User: The target is a hemerythrin-like domain-containing protein from Rhodospirillales: MATWLEEQWKSGDPVIDSEHQKLHQMIASMAAVVRNDPGLGLADEAIEVLHDRMRIHFRMEEQLAARLGPDTVAQLKEDHLRLMALLVPVREAIRNRDPNLARESIEHFHRELDRHDREMDIPLFRTMVAGARP

The starting minibinder is: GRERRKRRRIRRLKRRVREARRALKAWKRELKRLRRRWRRAGLGEEALAALEEEGENTLAYHEGAYILLESIVEFYEAQ

This is the structural model for those sequences.
């Protein structure tokens, strides 16, 4: 069940929260499509868009986090690079028309993104939103 | 040029969004009809659960396809 509509998963930044909702919804939809479409044509299109959306989203977060100091930005960038690397097995499984591996890889990526958002992203941007208030 | 290719891609994707929305609505209607038929047939719990699972998996596919296509259009429109 997608929990991104619940208050506990919101940072308070409306741009970040909107992107989180859309990205998590897209990833869940890819998993459903891959499970039920052995041709993988839509997934093949979608993985490139997901990759580009994730990259743009992560760069925005890194730029916003710069006001929290270079150690915070470095920690965020390191985890974002790890997550981007997890999309490589997803793309390869889709390219190889391996729906089971694609589903497993998508679900693994999704669990890791959930953990990243819960443990790092949301707490960090909640701190930033609170500090930005006059 | 590049804007012309982008607009053609978006138009093709929007046609696919409309098709996916129609397929999703059609499956929702069919699943309602099937559920009524299953209940009238007096099926056992195991048989009913298997049919519900298959119906729900197909619904998830149609929802996923519609959402993915919309997400792709939204991304290209924002570029």
């Amino acid at each position: 069940m997608a929990t991104w509509l619940e208050e506990q998963w919101k940072s308070g930044d409306p741009v970040i929260d909107s992107e989180h909702q859309k990205l998590h919804q897209m990833i869940a939809s890819m998993a459903a499509v891959v499970r039920n479409d052995p041709g993988l044509g839509l997934a093949d299109e979608a993985i490139e868009v997901l990759h580009d959306r994730m990259r743009i989203h992560f760069r925005m977060e890194e730029q916003l986090a710069a006001r929290l100091g270079p150690d915070t930005v470095a920690q965020l960038k390191e985890d974002h690079l790890r997550l981007m690397a997890l999309l490589v097995p997803v793309r390869e499984a889709i390219r190889n028309r391996d729906p089971n591996l694609a589903r497993e890889s998508i679900e693994h990526f999704h669990r890791e993104l959930d953990r990243h958002d819960r443990e790092m992203d949301i707490p960090l941007f909640r701190t930033m939103v609170a500090g930005a208030r006059p | 040029g590049r804007e012309r290719r982008k607009r053609r891609r978006i138009r093709r994707l929007k046609r696919r969004v409309r098709e996916a929305r129609r397929a999703l609505k059609a499956w929702k209607r069919e699943l309602k009809r099937l559920r009524r038929r299953w209940r009238r047939a007096g099926l056992g719990e195991e048989a009913l659960a298997a049919l519900e699972e298959e119906g729900e998996n197909t619904l998830a596919y149609h929802e996923g396809a519609y959402i993915l296509l919309e997400s792709i259009v939204e991304f290209y429109e924002a570029q």

Where do they meet?

Reply: The binder's second helix lies against a mostly helical patch of the target, where nonpolar Met26, Val33, Leu42, Ala46 and Val49 are bordered by charged Lys22, Glu45 and Arg53. Binder Arg16, on the first helix, forms a salt bridge with target Glu45. All structures and binding effects here are computed, not measured.

User: What does Ile72Ala do to the binder?

Reply: Ile72, on the second helix, rests against target Ala46 and Val49. The mutation underperforms in silico, so the starting design remains the baseline. Alanine reaches only Val49, and binder Leu68 loses target Leu42. A new salt bridge from binder Arg12 to target Glu45 apparently cannot replace the lost packing.

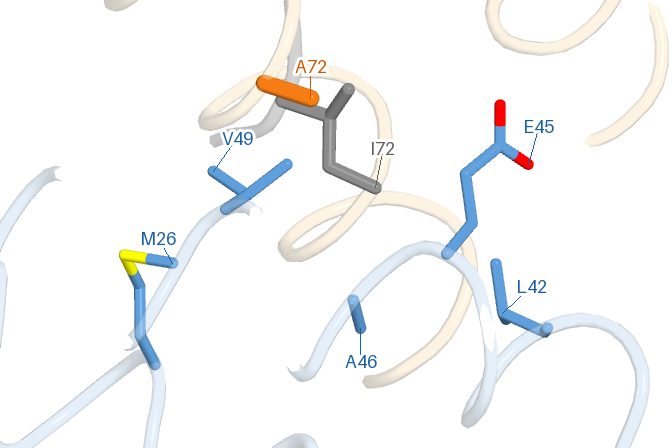
Ile72Ala, with the old side chain in gray, the new one in orange, and target residues including Ala46 and Val49 in blue. In every panel, a dashed line is a polar contact in that particular model; the text goes by what most predictions agree on, which may be fewer bonds.

User: And Tyr61Val?

Reply: Tyr61, earlier in that helix, covers target Val33, Asn36 and the loop residue Asp37. The variant ranks about the same and is not kept. Valine retains only Asn36, while target Glu45 trades its salt bridge with binder Arg16 for a hydrogen bond with binder Tyr76. The ring seems dispensable.

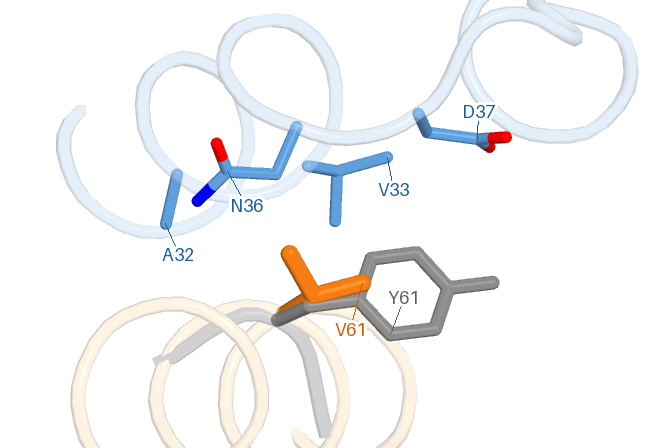
Tyr61Val beside target Val33, Asn36 and Asp37.

User: What about Asn57His?

Reply: Asn57, on the second helix, only grazes target Arg35 and Asn36. The calculation has no real preference, and asparagine stays. Histidine settles against Asn36, but contact at this polar edge appears to add little.

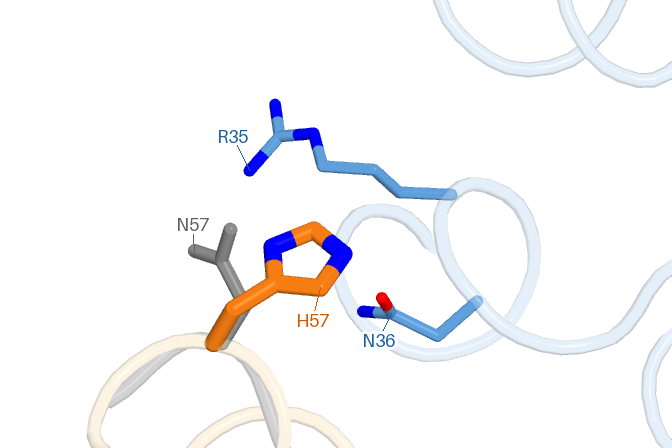
Asn57His near target Arg35 and Asn36.

User: How does Asn57Gln compare?

Reply: It replaces the same asparagine at the fringe of target Arg35 and Asn36, and ranks level with the baseline, which stands. Glutamine offers the same amide on a longer chain, yet its contact remains faint.

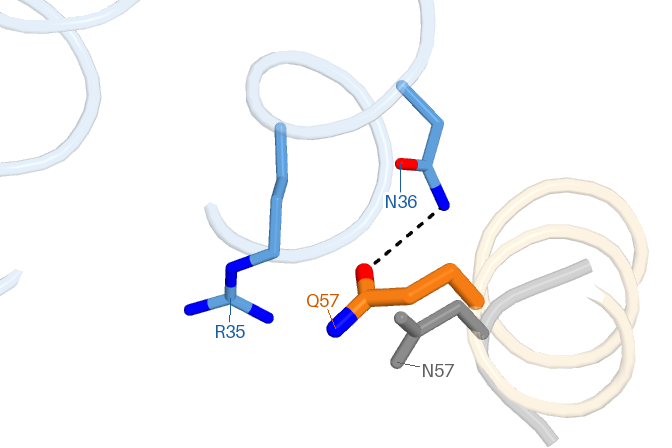
Asn57Gln near target Arg35 and Asn36.

User: What happens with Ile72Met?

Reply: This round returns to the isoleucine on target Ala46 and Val49. The mutation is predicted to stabilize the complex and enters the baseline. Methionine keeps both partners and also lies along target Glu45. Its flexible, unbranched chain probably follows this surface more closely while staying nonpolar.

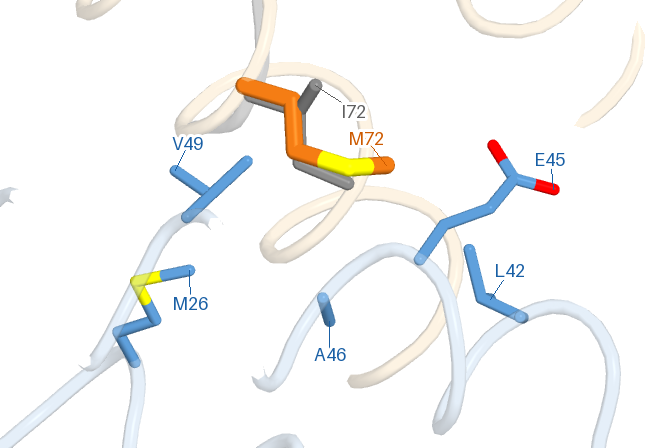
Ile72Met with target Glu45, Ala46 and Val49.

User: And Asn57Asp on that background?

Reply: Asn57 now just brushes target Asn36. The ranking hardly moves, and the mutation is left out. Aspartate forms a salt bridge with target Arg35, but a charge pair near water may gain little over hydrating each partner separately.

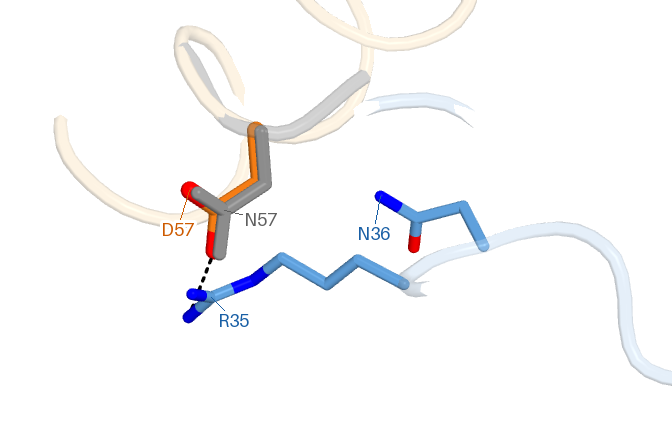
Asn57Asp beside target Arg35 and Asn36.

User: How does Met72Arg fare?

Reply: Met72 spans target Glu45, Ala46 and Val49. Arginine is strongly disfavored by the calculation, so methionine stays. It keeps Val49 and makes a salt bridge with Glu45, but gives up Ala46. Binder Leu68 and Glu74 lose packing against target Leu42 and Lys22, respectively, although binder Asn57 and Tyr61 gain contacts. Placing a charge over a largely nonpolar patch likely costs more than the bridge returns.

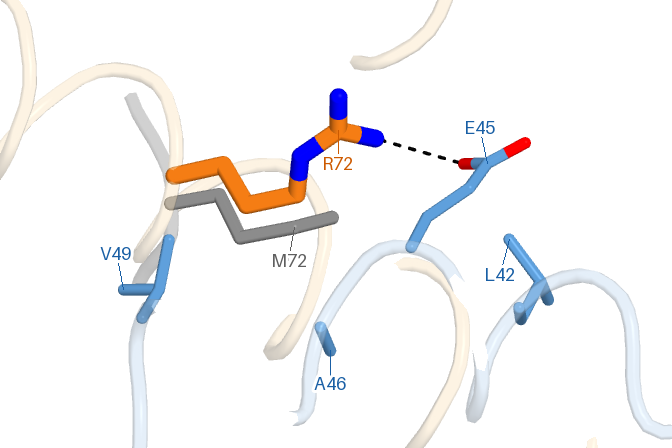
Met72Arg among target Leu42, Glu45, Ala46 and Val49.

User: What does Phe75Ile do?

Reply: Phe75, near the end of the second helix, sits against target Val49, Asp52, Arg53 and Ile56. The variant ranks far lower and is dropped. Isoleucine holds only Val49 and Arg53, and binder Glu74 loses its salt bridges to target Lys22 and Arg53. The broad ring may both cover this patch and position its neighbor.

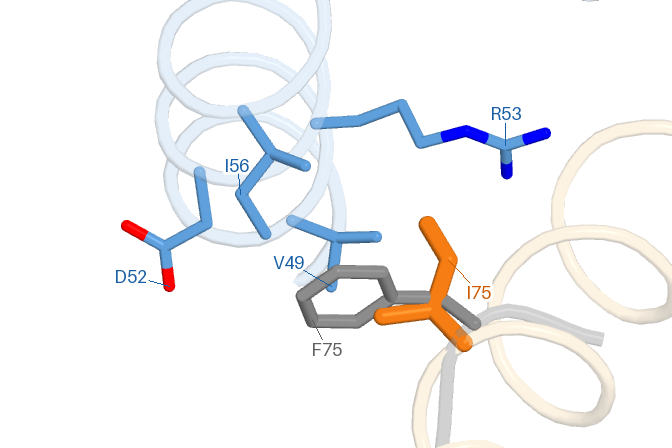
Phe75Ile with target Val49, Asp52, Arg53 and Ile56.

User: And Leu68Tyr?

Reply: Leu68 is at the center of the interface, surrounded by target Met26, Ser29, Met30, Val33, Leu42 and Ala46. Tyrosine is predicted to destabilize the complex greatly, so leucine remains. The variant cannot be placed reliably, leaving its contacts unknown. A larger, rigid ring with a polar tip plausibly does not fit this mostly nonpolar pocket.

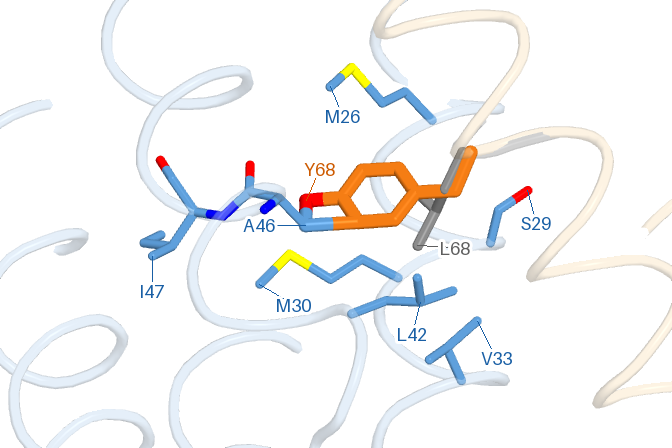
Leu68Tyr with target residues including Met26, Met30, Val33 and Leu42.

User: What about Ala60Trp?

Reply: Ala60, on the second helix, scarcely reaches target Ala32. Tryptophan underperforms in silico and is not adopted. It does make fuller contact with Ala32, so the contacts alone do not explain the decline.

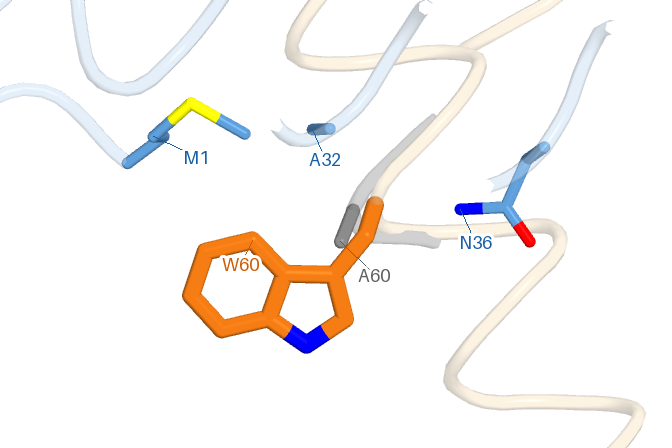
Ala60Trp near target Met1, Ala32 and Asn36.

User: What comes of Gly64Ser?

Reply: Gly64, a helical turn from binder Leu68, lightly skims target Ser29 and Val33. The calculation disfavors serine, and glycine stays. The new side chain presses on Ser29, perhaps where the helices approach too closely to accommodate it.

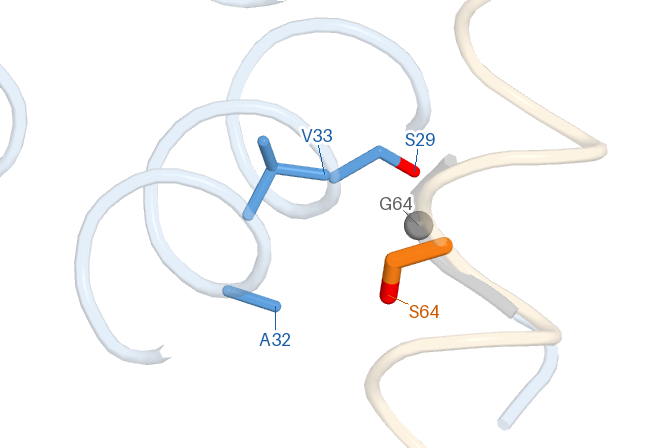
Gly64Ser facing target Ser29, Ala32 and Val33.

User: How about Ile67Phe?

Reply: Ile67, next to the central leucine, contacts target Gln25 and Ser29. This variant outperforms the baseline in silico and replaces it. Phenylalanine keeps Gln25 and exchanges Ser29 for target Met26, whose sulfur-containing side chain is likely a good partner for an aromatic ring.

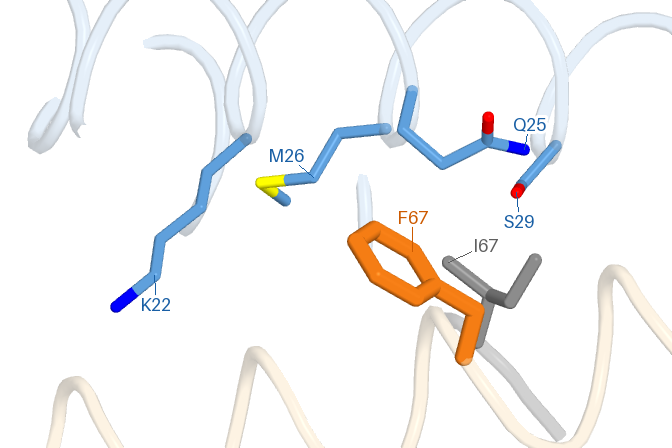
Ile67Phe beside target Gln25, Met26 and Ser29.

User: And Met72Leu?

Reply: Met72 still lies across target Glu45, Ala46 and Val49. Leucine ranks lower and is set aside. It keeps Ala46 and Val49 but misses Glu45, and binder Phe75 loses target Ile56. Both side chains are nonpolar and similar in size, which suggests that shape and reach matter.

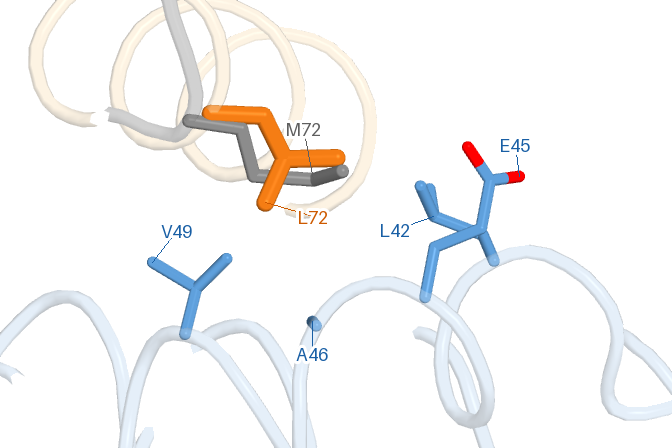
Met72Leu with target Glu45, Ala46 and Val49.

User: What does Leu51Ala do?

Reply: Leu51, early in the second helix, has no persistent contact with the target. The mutation is favored by the calculation and joins the baseline. Alanine has no lasting contact either, so the interface offers no explanation. An effect on the binder's own structure is possible.

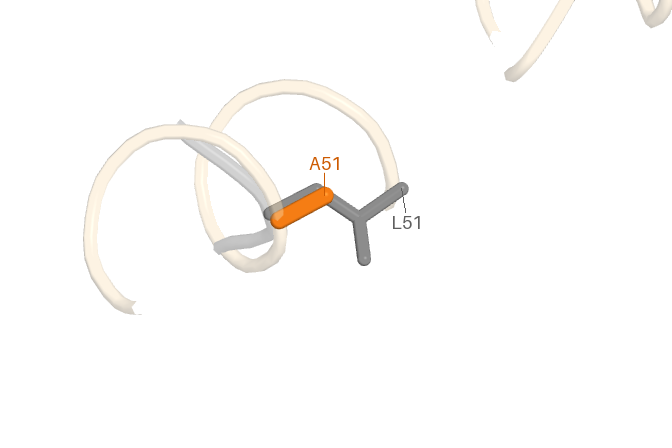
Leu51Ala, with no target residue close enough to be drawn.

User: What happens with Met72Ile at this point?

Reply: It puts the starting residue back in place of the methionine on target Glu45, Ala46 and Val49. The reversal is predicted to destabilize the complex, so Met72 stays. Isoleucine touches those same residues here, while binder Glu74 loses its salt bridge to target Arg53. Simply reaching Glu45 therefore seems insufficient, and methionine's advantage may lie in how it fits.

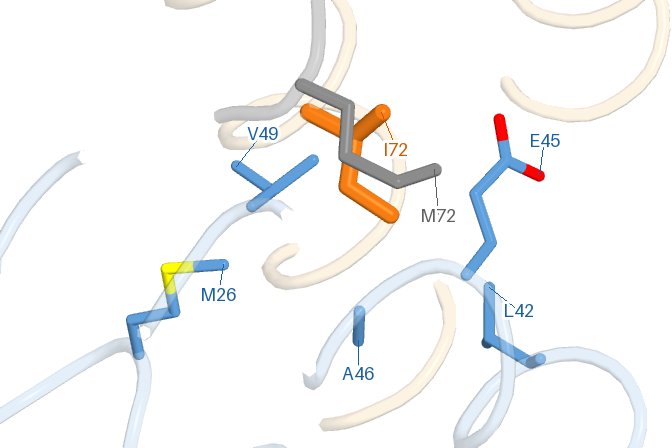
Met72Ile with target Glu45, Ala46 and Val49.

User: And Gly64Tyr?

Reply: Gly64 again has only glancing contact with target Ser29 and Val33. Tyrosine underperforms in silico by a wide margin, leaving the baseline unchanged. Its ring meets target Ser29 and Ala32, binder Phe67 shifts from target Met26 to Ser29, and binder Ser71 also loses Met26. As with serine, crowding is the likely cause, here enough to disturb neighboring packing.

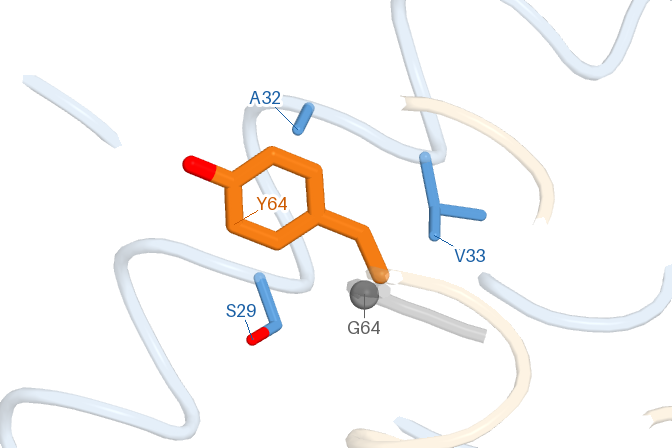
Gly64Tyr facing target Ser29, Ala32 and Val33.

User: Which design ranks highest overall?

Reply: Leu51Ala/Ile67Phe/Ile72Met ranks far higher than the start, and its interface is predicted with confidence. Its sequence is: GRERRKRRRIRRLKRRVREARRALKAWKRELKRLRRRWRRAGLGEEALAAAEEEGENTLAYHEGAYFLLESMVEFYEAQ

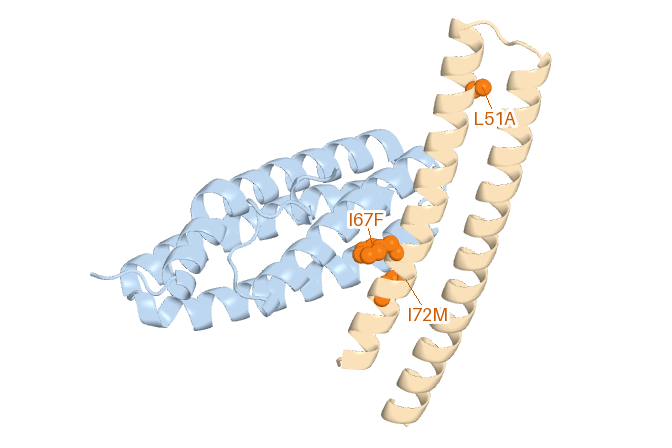
The whole final complex, with the target in pale blue, the binder in pale orange and the side chains of Leu51Ala/Ile67Phe/Ile72Met as orange spheres.

User: What does this target want from a binder?

Reply: The predictions favor a helix with a closely fitted nonpolar face. On the binder, that means leucine at 68 in the pocket around target Met26, Val33 and Leu42, flexible methionine at 72 across target Glu45, Ala46 and Val49, and phenylalanine at 75 reaching from target Val49 to Ile56. They also prefer phenylalanine at 67 against target Met26, glycine at 64 and, for unclear reasons, alanine at 51.

Modelled salt bridges flank this face, from binder Arg16 to target Glu45 and from binder Glu74 to target Lys22 and Arg53. The mutations tried at binder positions 57 and 61 make little difference. The predictions argue against added bulk at 60 or 64, tyrosine at 68, a small, branched or positively charged side chain at 72, and trading the ring at 75 for isoleucine.